# Learning What Ribosomal Protein S5 Asks of an Antibody

The target is ribosomal protein S5 from *Vandammella animalimorsus*.

Target sequence: MGVTTIVQCKGRSYVTNSVGGQRARSTISACMAAARLGKKLLHKDFAGVQRIFDLDLPEHATRWEILSKGGAT

Starting antibody, VH then VL, with residues numbered sequentially along each chain: VH: QVQLVQSGAEVKKPGASVKLSCKASGYTFRYDTIHWVRQAPGQSLEWLGWINSYNGKTQYSQKFQDRVTITRDTSARTSYMELSSLRSGDTAVYFCARFSLLGNIEALDYWGKGTLVTVSS VL: DIQMTQSPDSLAVSLGERATINCKSSQSLSLGSGRNSYLAWYQQKPGQPPKVLIYWGYIRASGVPDRFSASGSGTDFTLTISSLQAADVAVYYCHQYYSPRWTFGQGTKVEIK

Structure prediction before any mutation:
């Protein structure tokens, strides 16, 4: 199980919620904002981001799982 | 450099199953989903599902969820797609394709050449 | 599932002229006021797998010529080939990755008139 984050589109930016005292943004995409947060949290252990589909999201938001190299399946 | 190498053509009878393979080479395979997409002769593309090559999680098309199973072998860098209870309407070319999870692109950016499956009596 | 409808099913365009392909989704593929849409365009030539042209609704993939462009938001999307070349004869597909279950449009065949 990985860490999750919510990315909201605020104006021209995609902005994550705060996770582990870190936050990230991108003017390019929600995916890139989530990936930047993942890199801040996990550094060399960052393994990617994957969108989680969820009906209970705030308006203009997406949810992302931050994957780590140490996450077993 | 990046290649998805698919297994050879298959001929099957109705009611049988087929298991196709898709081997990734030429990149740092780990952080993607592998998608399976089929195309019947002269027809449009039809998405079957994906597997996360890192953690093995899957998502299936509603149409195929009862008959399709997608798996992966991380040490072999290979995804497999098995389709059961074959019928003549399953005759198609079956492609695998990659979707990167690293956040720089959101598209099926590399495709295998496809595997023809023919279902006939 | 989100339905994707392309128009026309086929079109013939003279060399050097503009080709325009439309794609309509059964629900919005856009995230609020953000510019990105969860829509991609693919080109497929006979006997070949598809090749990505556009993602996030308008971003050209690496190596795609400038004559390919895309626009649209919400439910209505357009792929344009500004000056058709012989190498552009293909079937073009739109596809959504907004929902958990992905769908493709039925395809648009582009031919030389």
């Amino acid at each position: 199980m990985g860490v999750t984050t919510i990315v909201q589109c605020k104006g021209r930016s995609y902005v994550t919620n705060s996770v582990g005292g870190q936050r990230a943004r991108s003017t390019i995409s929600a995916c890139m904002a989530a990936a930047r947060l993942g890199k801040k949290l996990l550094h060399k252990d960052f393994a990617g981001v994957q969108r989680i589909f969820d009906l209970d999201l705030p308006e203009h938001a997406t949810r992302w799982e931050i994957l780590s190299k140490g996450g077993a399946t | 450099q990046v290649q998805l190498v698919q297994s050879g053509a298959e001929v099957k009878k109705p009611g049988a199953s087929v298991k196709l393979s898709c081997k990734a080479s030429g990149y740092t395979f780990r952080y993607d989903t592998i998608h399976w997409v089929r195309q019947a002769p002269g027809q449009s593309l039809e998405w079957l599902g994906w597997i996360n090559s890192y953690n093995g999680k899957t998502q299936y098309s509603q149409k195929f969820q009862d008959r399709v199973t997608i798996t992966r072998d991380t040490s072999a860098r290979t995804s497999y797609m098995e389709l059961s209870s074959l019928r003549s309407g399953d005759t198609a070319v079956y492609f695998c394709a990659r979707f990167s999870l690293l956040g720089n692109i959101e598209a099926l950016d590399y495709w295998g050449k496809g595997t023809l499956v023919t279902v006939s009596s | 599932d989100i339905q994707m409808t392309q128009s026309p099913d086929s079109l013939a365009v003279s060399l050097g002229e503009r080709a325009t392909i439309n794609c309509k989704s059964s629900q919005s593929l856009s995230l609020g006021s953000g510019r990105n849409s969860y829509l991609a365009w693919y080109q497929q030539k006979p006997g070949q797998p598809p090749k990505v042209l556009i993602y996030w609704g308008y971003i050209r993939a690496s190596g795609v010529p400038d004559r390919f462009s895309a626009s649209g938001s919400g439910t209505d999307f357009t792929l344009t080939i500004s000056s058709l070349q012989a190498a552009d004869v293909a079937v073009y597909y739109c596809h959504q990755y907004y929902s958990p279950r992905w769908t493709f449009g039925q395809g648009t065949k582009v031919e030389i008139k």

Every structure and every effect described here is computed by a structure prediction model that scores the interface, and none of it has been confirmed by experiment.

## 1. Arginine in place of VL Ser33

The first design puts arginine in place of Ser33, in CDR-L1 of VL. The predicted effect of this edit on binding is favorable, by a clear margin, and the arginine is carried forward in the new current lead.

Ser33 only grazes the target's Cys9 and Gly11. Arg33 touches the same two residues just as lightly and reaches the target's Arg12 as well. Meanwhile VH Tyr54, in CDR-H2, loses its packing on the target's Leu67 and its side-chain hydrogen bonds to the backbone of Ser68 and Gly71. These contacts do not explain the gain: the new neighbor, Arg12, carries the same positive charge, and the other changes are losses.

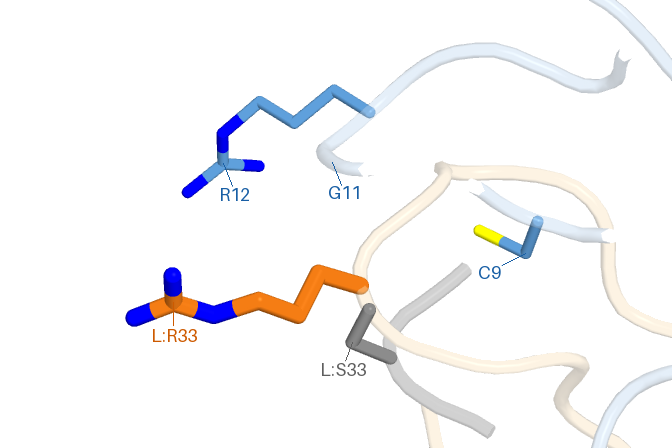
VL Ser33 (gray) and the arginine that replaces it (orange), with the target's Cys9, Gly11 and Arg12 in blue. These views use one predicted model apiece and draw its polar contacts as dashes; the text counts only contacts that most of the models share.

## 2. Arginine in place of VL Asn36

This design puts arginine in place of Asn36, further along CDR-L1. In this binder, the edit is predicted to reduce binding severely, so the current lead keeps Asn36.

Asn36 is well occupied. Its backbone hydrogen-bonds to the target's Tyr14, its side chain hydrogen-bonds to the backbone of Ala30, and it packs on Tyr14 and Ser29. The model cannot place the arginine variant with confidence, so no new contacts can be read. Arginine is longer than asparagine and charged, and is probably a poor fit where a compact, neutral amide sits.

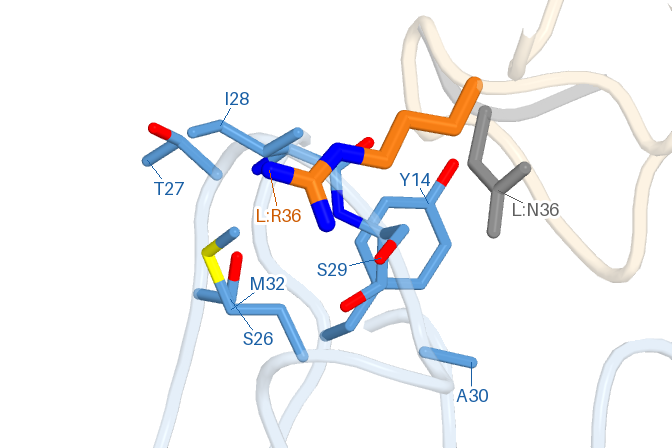
Arginine in place of VL Asn36, laid onto the earlier design's pose, near the target's Tyr14, Ser29 and Ala30.

## 3. Serine in place of VL Pro100

Here serine takes the place of Pro100, in CDR-L3. With this edit, the predicted hold of the binder on the target loosens greatly, and the current lead stays as it was.

Pro100 packs on the target's Phe53. With serine, the predicted arrangement is too uncertain to say what replaces that contact. Proline's ring stiffens the backbone, and serine has no such ring, so the loop may lose the shape that suits this surface.

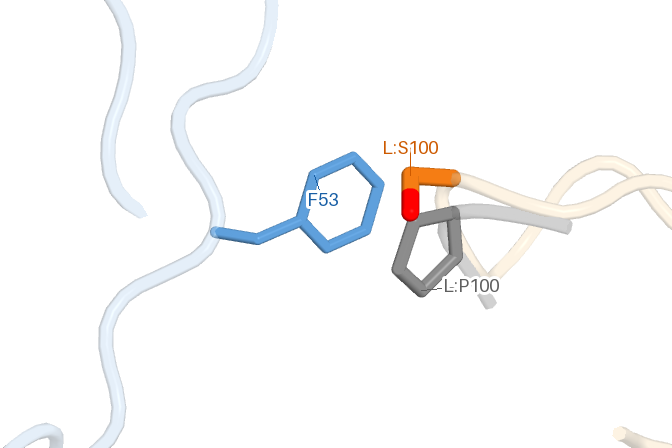
Serine in place of VL Pro100, laid onto the earlier design's pose, beside the target's Phe53.

## 4. Isoleucine in place of VH Leu101

The next design turns to VH, with isoleucine in place of Leu101 in CDR-H3. Our model estimates that this edit strongly diminishes binding, and Leu101 stays in the current lead.

Leu101 meets the target through its backbone, which hydrogen-bonds with the backbone of the target's Val49. That contact cannot be read reliably in the variant. The two side chains are equally greasy and have the same number of atoms, so lost hydrophobicity is an unlikely cause. Isoleucine branches right beside the backbone, which may disturb the loop.

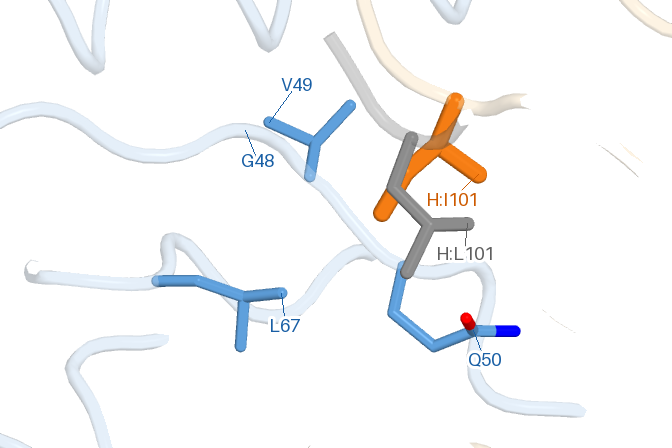
Isoleucine in place of VH Leu101, with the target's Gly48, Val49, Gln50 and Leu67.

## 5. Isoleucine in place of VL Tyr58

This design puts isoleucine in place of Tyr58, in CDR-L2. The variant is thought to leave this binder less able to bind the target, a plain loss though not among the largest, and Tyr58 is kept.

Tyr58 brushes the target's Thr27 and Ile28, while Ile58 has no lasting contact with the target. Elsewhere, VH Tyr54 regains its packing on Leu67, but VL Arg35 comes close to the target's Arg12, which has the same charge. Isoleucine lacks tyrosine's hydroxyl, which may matter here, although the lost touch is slight and explains the result only in part.

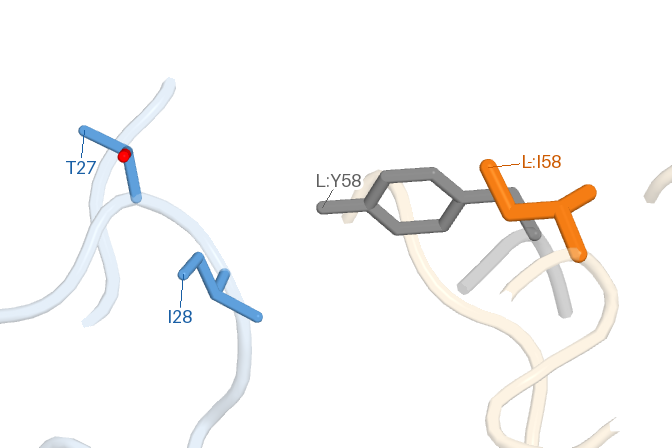
Isoleucine in place of VL Tyr58, with the target's Thr27 and Ile28.

## 6. Methionine in place of VL Asn36, with phenylalanine in place of VL Ser99

Two edits come together: methionine in place of Asn36 in CDR-L1, and phenylalanine in place of Ser99 in CDR-L3. The predicted effect of the pair on binding is strongly unfavorable, and neither edit is carried forward.

Asn36 still has the contacts with Tyr14, Ser29 and Ala30 described above, while Ser99 only grazes the target's Phe53. Neither replacement settles into a reliable predicted position. Methionine has no amide, so it cannot replace asparagine's side-chain hydrogen bond to Ala30. That may contribute, but the design does not show how much of the loss belongs to each edit.

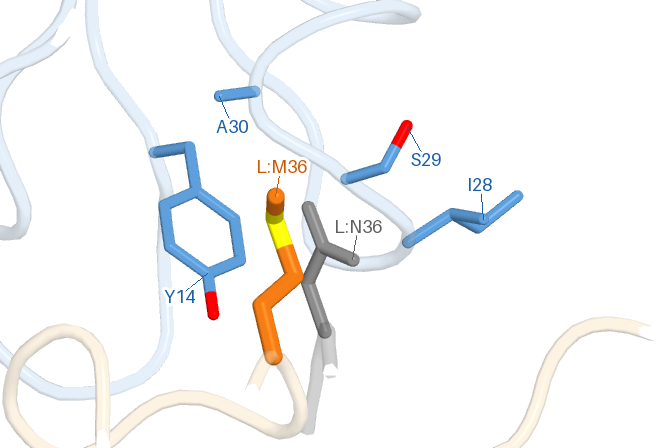
Methionine in place of VL Asn36, with the target's Tyr14, Ile28, Ser29 and Ala30.

## 7. Phenylalanine in place of VL Leu31, with glutamine in place of VL Asn36

Both edits lie in CDR-L1: phenylalanine in place of Leu31 and glutamine in place of Asn36. In this binder, the pair is predicted to boost binding clearly, and both edits are carried into the new current lead.

Leu31 packs on the target's Tyr14, His60 and Thr62, and its backbone hydrogen-bonds to Tyr14. Phe31 keeps the packing and spreads onto Cys9, Ala30 and Ala61, though the backbone bond is no longer seen. Gln36 reproduces every contact of Asn36, including the side-chain bond to the backbone of Ala30. The broader ring and the retained amide may both help, but the edits arrive together and the credit cannot be divided.

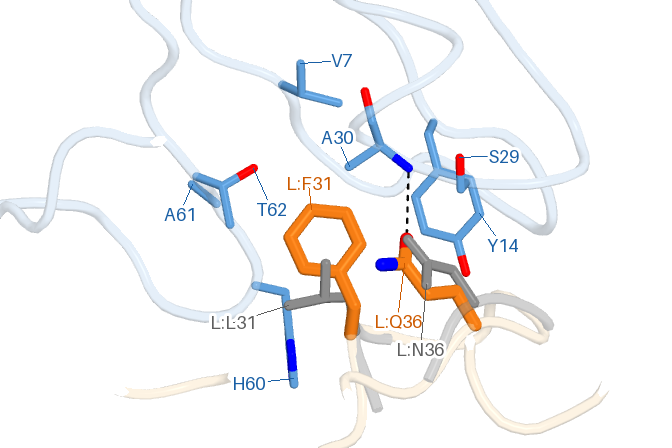
Phenylalanine in place of VL Leu31 and glutamine in place of VL Asn36, with the target's Val7, Tyr14, Ser29, Ala30, His60, Ala61 and Thr62.

## 8. Phenylalanine in place of VL Pro100

This design returns to CDR-L3, with phenylalanine in place of Pro100. With this edit, the predicted hold of the binder on the target loosens greatly, and the proline remains.

Pro100 packs on the target's Phe53, and one might expect another aromatic ring to pack there too. Instead, the model finds no dependable placement for it. Phenylalanine is greasy where serine is polar, yet both lack proline's stiffening ring, which may be what this position needs.

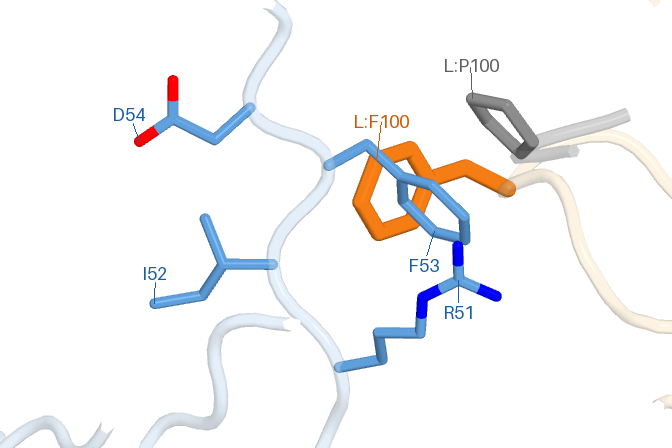
Phenylalanine in place of VL Pro100, laid onto the earlier design's pose, near the target's Arg51, Ile52, Phe53 and Asp54.

## 9. Leucine in place of VL Tyr98

Leucine now replaces Tyr98, also in CDR-L3. Our model estimates that this edit strongly diminishes binding, and Tyr98 stays.

The residue's own contact does not change: in both designs its backbone hydrogen-bonds to the target's Arg51. The losses are in CDR-L2, where VL Tyr58 gives up a side-chain hydrogen bond to the backbone of Ile28, and VL Ile59 stops packing on that same residue. Leucine has neither an aromatic ring nor a hydroxyl, so tyrosine may help support the neighboring loops, but the contacts do not show how.

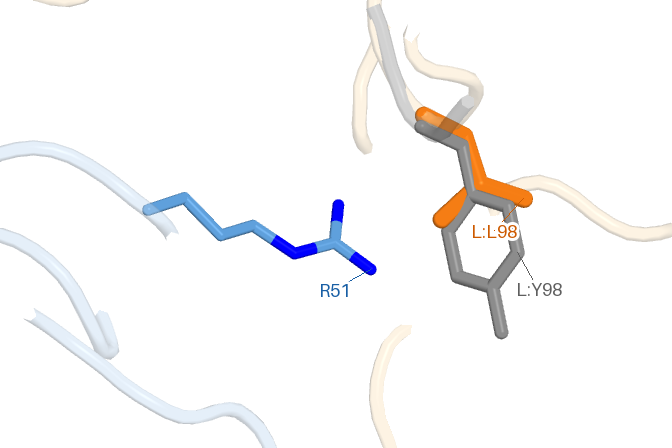
Leucine in place of VL Tyr98, with the target's Arg51.

## 10. Tryptophan in place of VL Tyr38

This design puts tryptophan in place of Tyr38, at the far end of CDR-L1. The variant is thought to leave this binder clearly better able to bind the target, and the tryptophan joins the current lead.

Tyr38 packs on the target's Arg51 alone. Trp38 keeps that contact and adds Ala30, Thr62 and Trp64, while VL Tyr98 now packs on Arg51 too. Tryptophan's larger aromatic surface probably accounts for the wider contact.

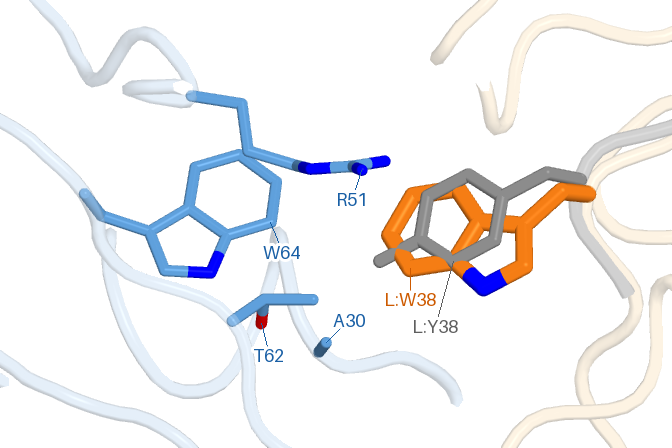
Tryptophan in place of VL Tyr38, with the target's Ala30, Arg51, Thr62 and Trp64.

## 11. Lysine in place of VH Asn55, with glutamate in place of VL Phe31

One edit falls on each chain: lysine in place of Asn55 in CDR-H2, and glutamate in place of Phe31 in CDR-L1. The predicted effect of the pair on binding is plainly unfavorable, and the current lead keeps both original residues.

Asn55 lightly touches the target's Gln50 and Glu65, and Lys55 forms a salt bridge with Glu65. Phe31 packs on Val7, Gln8, Tyr14, Ala30, His60, Ala61 and Thr62, with a backbone hydrogen bond to Tyr14. Glu31 packs on His60 only. A charged side chain is a poor substitute for a ring in such a broad contact, which may outweigh the new salt bridge, though the two effects are not separated.

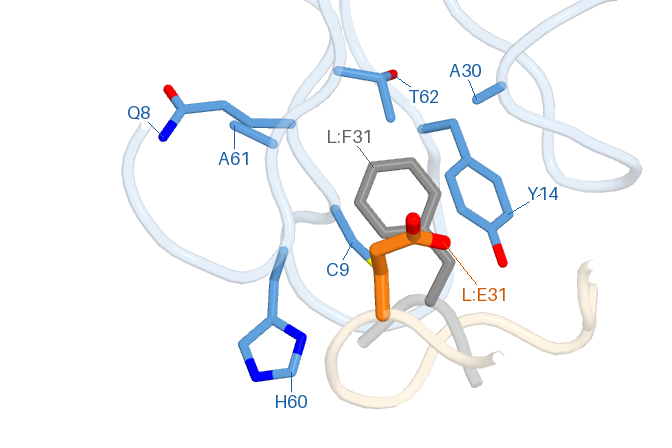
Glutamate in place of VL Phe31, with the target's Gln8, Cys9, Tyr14, Ala30, His60, Ala61 and Thr62.

## 12. Glutamine in place of VL Gly34

Glutamine takes the place of Gly34, in the middle of CDR-L1. In this binder, the edit is predicted to reduce binding severely, and the glycine is kept.

Gly34 lightly touches the target's Cys9, Gly11, Arg12 and Tyr14. Gln34 packs on Cys9, Arg12 and Tyr14, and its side chain hydrogen-bonds to the backbone of Gly11. Yet VL Phe31 and VL Arg35 both lose their backbone hydrogen bonds to Tyr14. Glycine has no side chain to accommodate, so the added bulk may push the loop out of place.

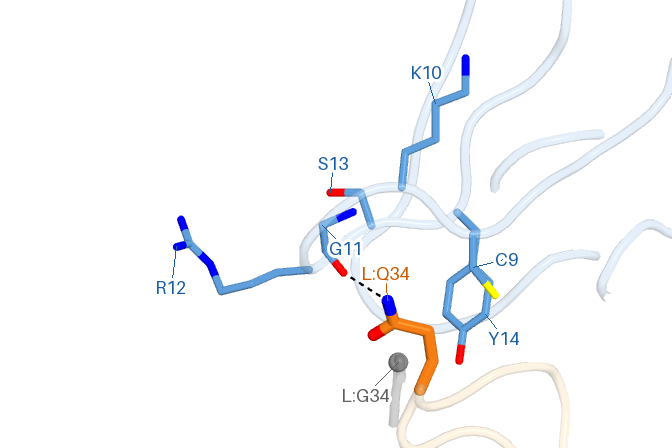
Glutamine in place of VL Gly34, with the target's Cys9, Gly11, Arg12 and Tyr14.

## 13. Asparagine in place of VL Gln36

This design restores the starting residue at one position, with asparagine in place of Gln36. With this edit, the predicted hold of the binder on the target loosens greatly, and the glutamine stays.

Gln36 bonds to Tyr14 through its backbone and to the backbone of Ala30 through its side chain, and it packs on Tyr14 and Ser29. The asparagine variant has no trustworthy predicted placement. Asparagine carries the same amide on a shorter chain, so reach may matter now that the surrounding loop has changed.

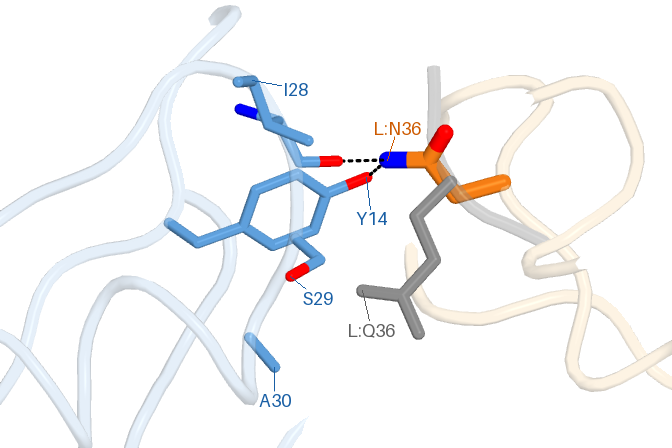
Asparagine in place of VL Gln36, with the target's Tyr14, Ile28, Ser29 and Ala30.

## 14. Valine in place of VH Leu102

Valine replaces Leu102, in CDR-H3. Our model estimates that this edit leaves binding about the same, and the current lead is unchanged.

Both side chains lightly touch the target's Ala35, Phe46, Ala47 and Gly48. VL Trp56 also gains packing on Cys31, with no evident benefit. Valine is smaller but still nonpolar, which probably suffices for so light a contact.

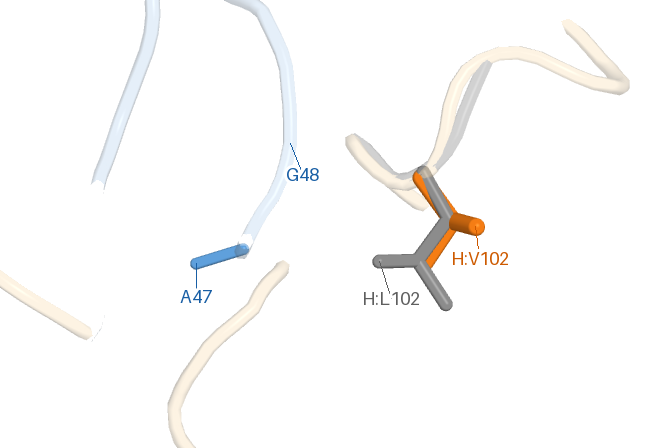
Valine in place of VH Leu102, with the target's Ala47 and Gly48.

## 15. Methionine in place of VH Leu102

The same position now receives methionine in place of Leu102. The variant is thought to leave this binder about as able to bind the target, and leucine remains.

Methionine packs more firmly on the target's Phe46 and Ala47, where leucine only grazes them. It too is nonpolar, and this spot appears to tolerate such side chains without rewarding the closer contact.

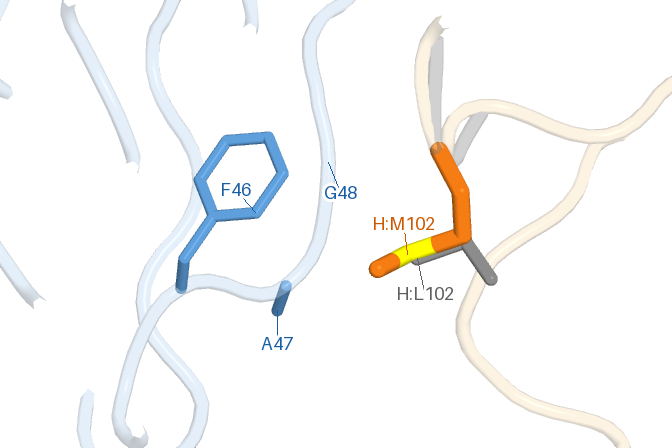
Methionine in place of VH Leu102, with the target's Phe46, Ala47 and Gly48.

## 16. Leucine in place of VL Phe31, with serine in place of VL Tyr58

Two VL edits come together: leucine in place of Phe31 in CDR-L1, and serine in place of Tyr58 in CDR-L2. The predicted effect of the pair on binding is close to null, and neither edit is adopted.

Leu31 packs only on the target's His60 and Ala61, far less than Phe31 does. Ser58 has no stable contact, whereas Tyr58 hydrogen-bonds through its side chain to the backbone of Ile28. VL Trp38 also loses its packing on Arg51 and Trp64, and VL Tyr98 its packing on Arg51. So many losses would suggest a weaker design, and the contacts do not explain why the prediction barely moves.

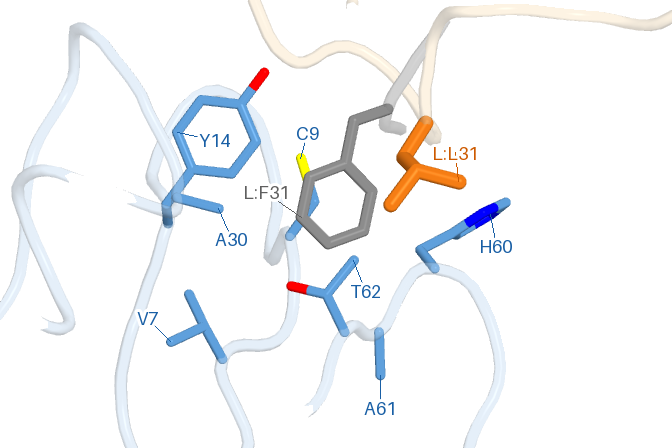
Leucine in place of VL Phe31, with the target's Val7, Cys9, Tyr14, Ala30, His60, Ala61 and Thr62.

## The overall best design

The best design is the lead established by tryptophan at VL position 38. It differs from the start by four VL edits, all in CDR-L1: Phe31, Arg33, Gln36 and Trp38. It is predicted to bind far better than the starting antibody.

Final antibody, VH then VL: VH: QVQLVQSGAEVKKPGASVKLSCKASGYTFRYDTIHWVRQAPGQSLEWLGWINSYNGKTQYSQKFQDRVTITRDTSARTSYMELSSLRSGDTAVYFCARFSLLGNIEALDYWGKGTLVTVSS VL: DIQMTQSPDSLAVSLGERATINCKSSQSLSFGRGRQSWLAWYQQKPGQPPKVLIYWGYIRASGVPDRFSASGSGTDFTLTISSLQAADVAVYYCHQYYSPRWTFGQGTKVEIK

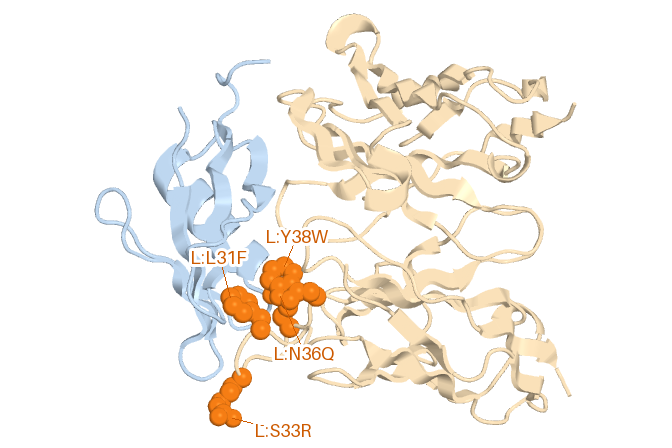
The whole final complex, with the target in pale blue, the binder in pale orange and the side chains that differ from the start as orange spheres.

## What this target wants from a binder

The predictions favor a CDR-L1 that lies closely against the target. VL position 38 wants a large aromatic side chain, and tryptophan there reaches Ala30, Arg51, Thr62 and Trp64. Position 36 wants a neutral amide, with glutamine preferred in the improved loop; arginine fares badly, as does methionine in a paired design. Position 34 is best left as glycine. Position 31 seems to suit a nonpolar side chain, but every test there came with a second edit, and leucine may serve as well as phenylalanine. Arginine at position 33 helps for reasons the contacts leave open.

In CDR-L3, the predictions favor keeping Pro100 against the target's Phe53 and Tyr98 beside Arg51. In CDR-L2, Tyr58 is preferable to isoleucine, while serine has been tried only in a pair.

On VH, Leu101 bonds to Val49 through its backbone, and even isoleucine is predicted to be costly there. Leu102 accepts other nonpolar side chains without gain. A lysine at position 55 can pair with Glu65, but its own value remains unknown.

What to avoid, then, is bulk at the CDR-L1 glycine, loss of the proline in CDR-L3, and charge at position 36. An added contact is not an improvement in itself: glutamine at position 34 gains several and is still predicted to bind far worse.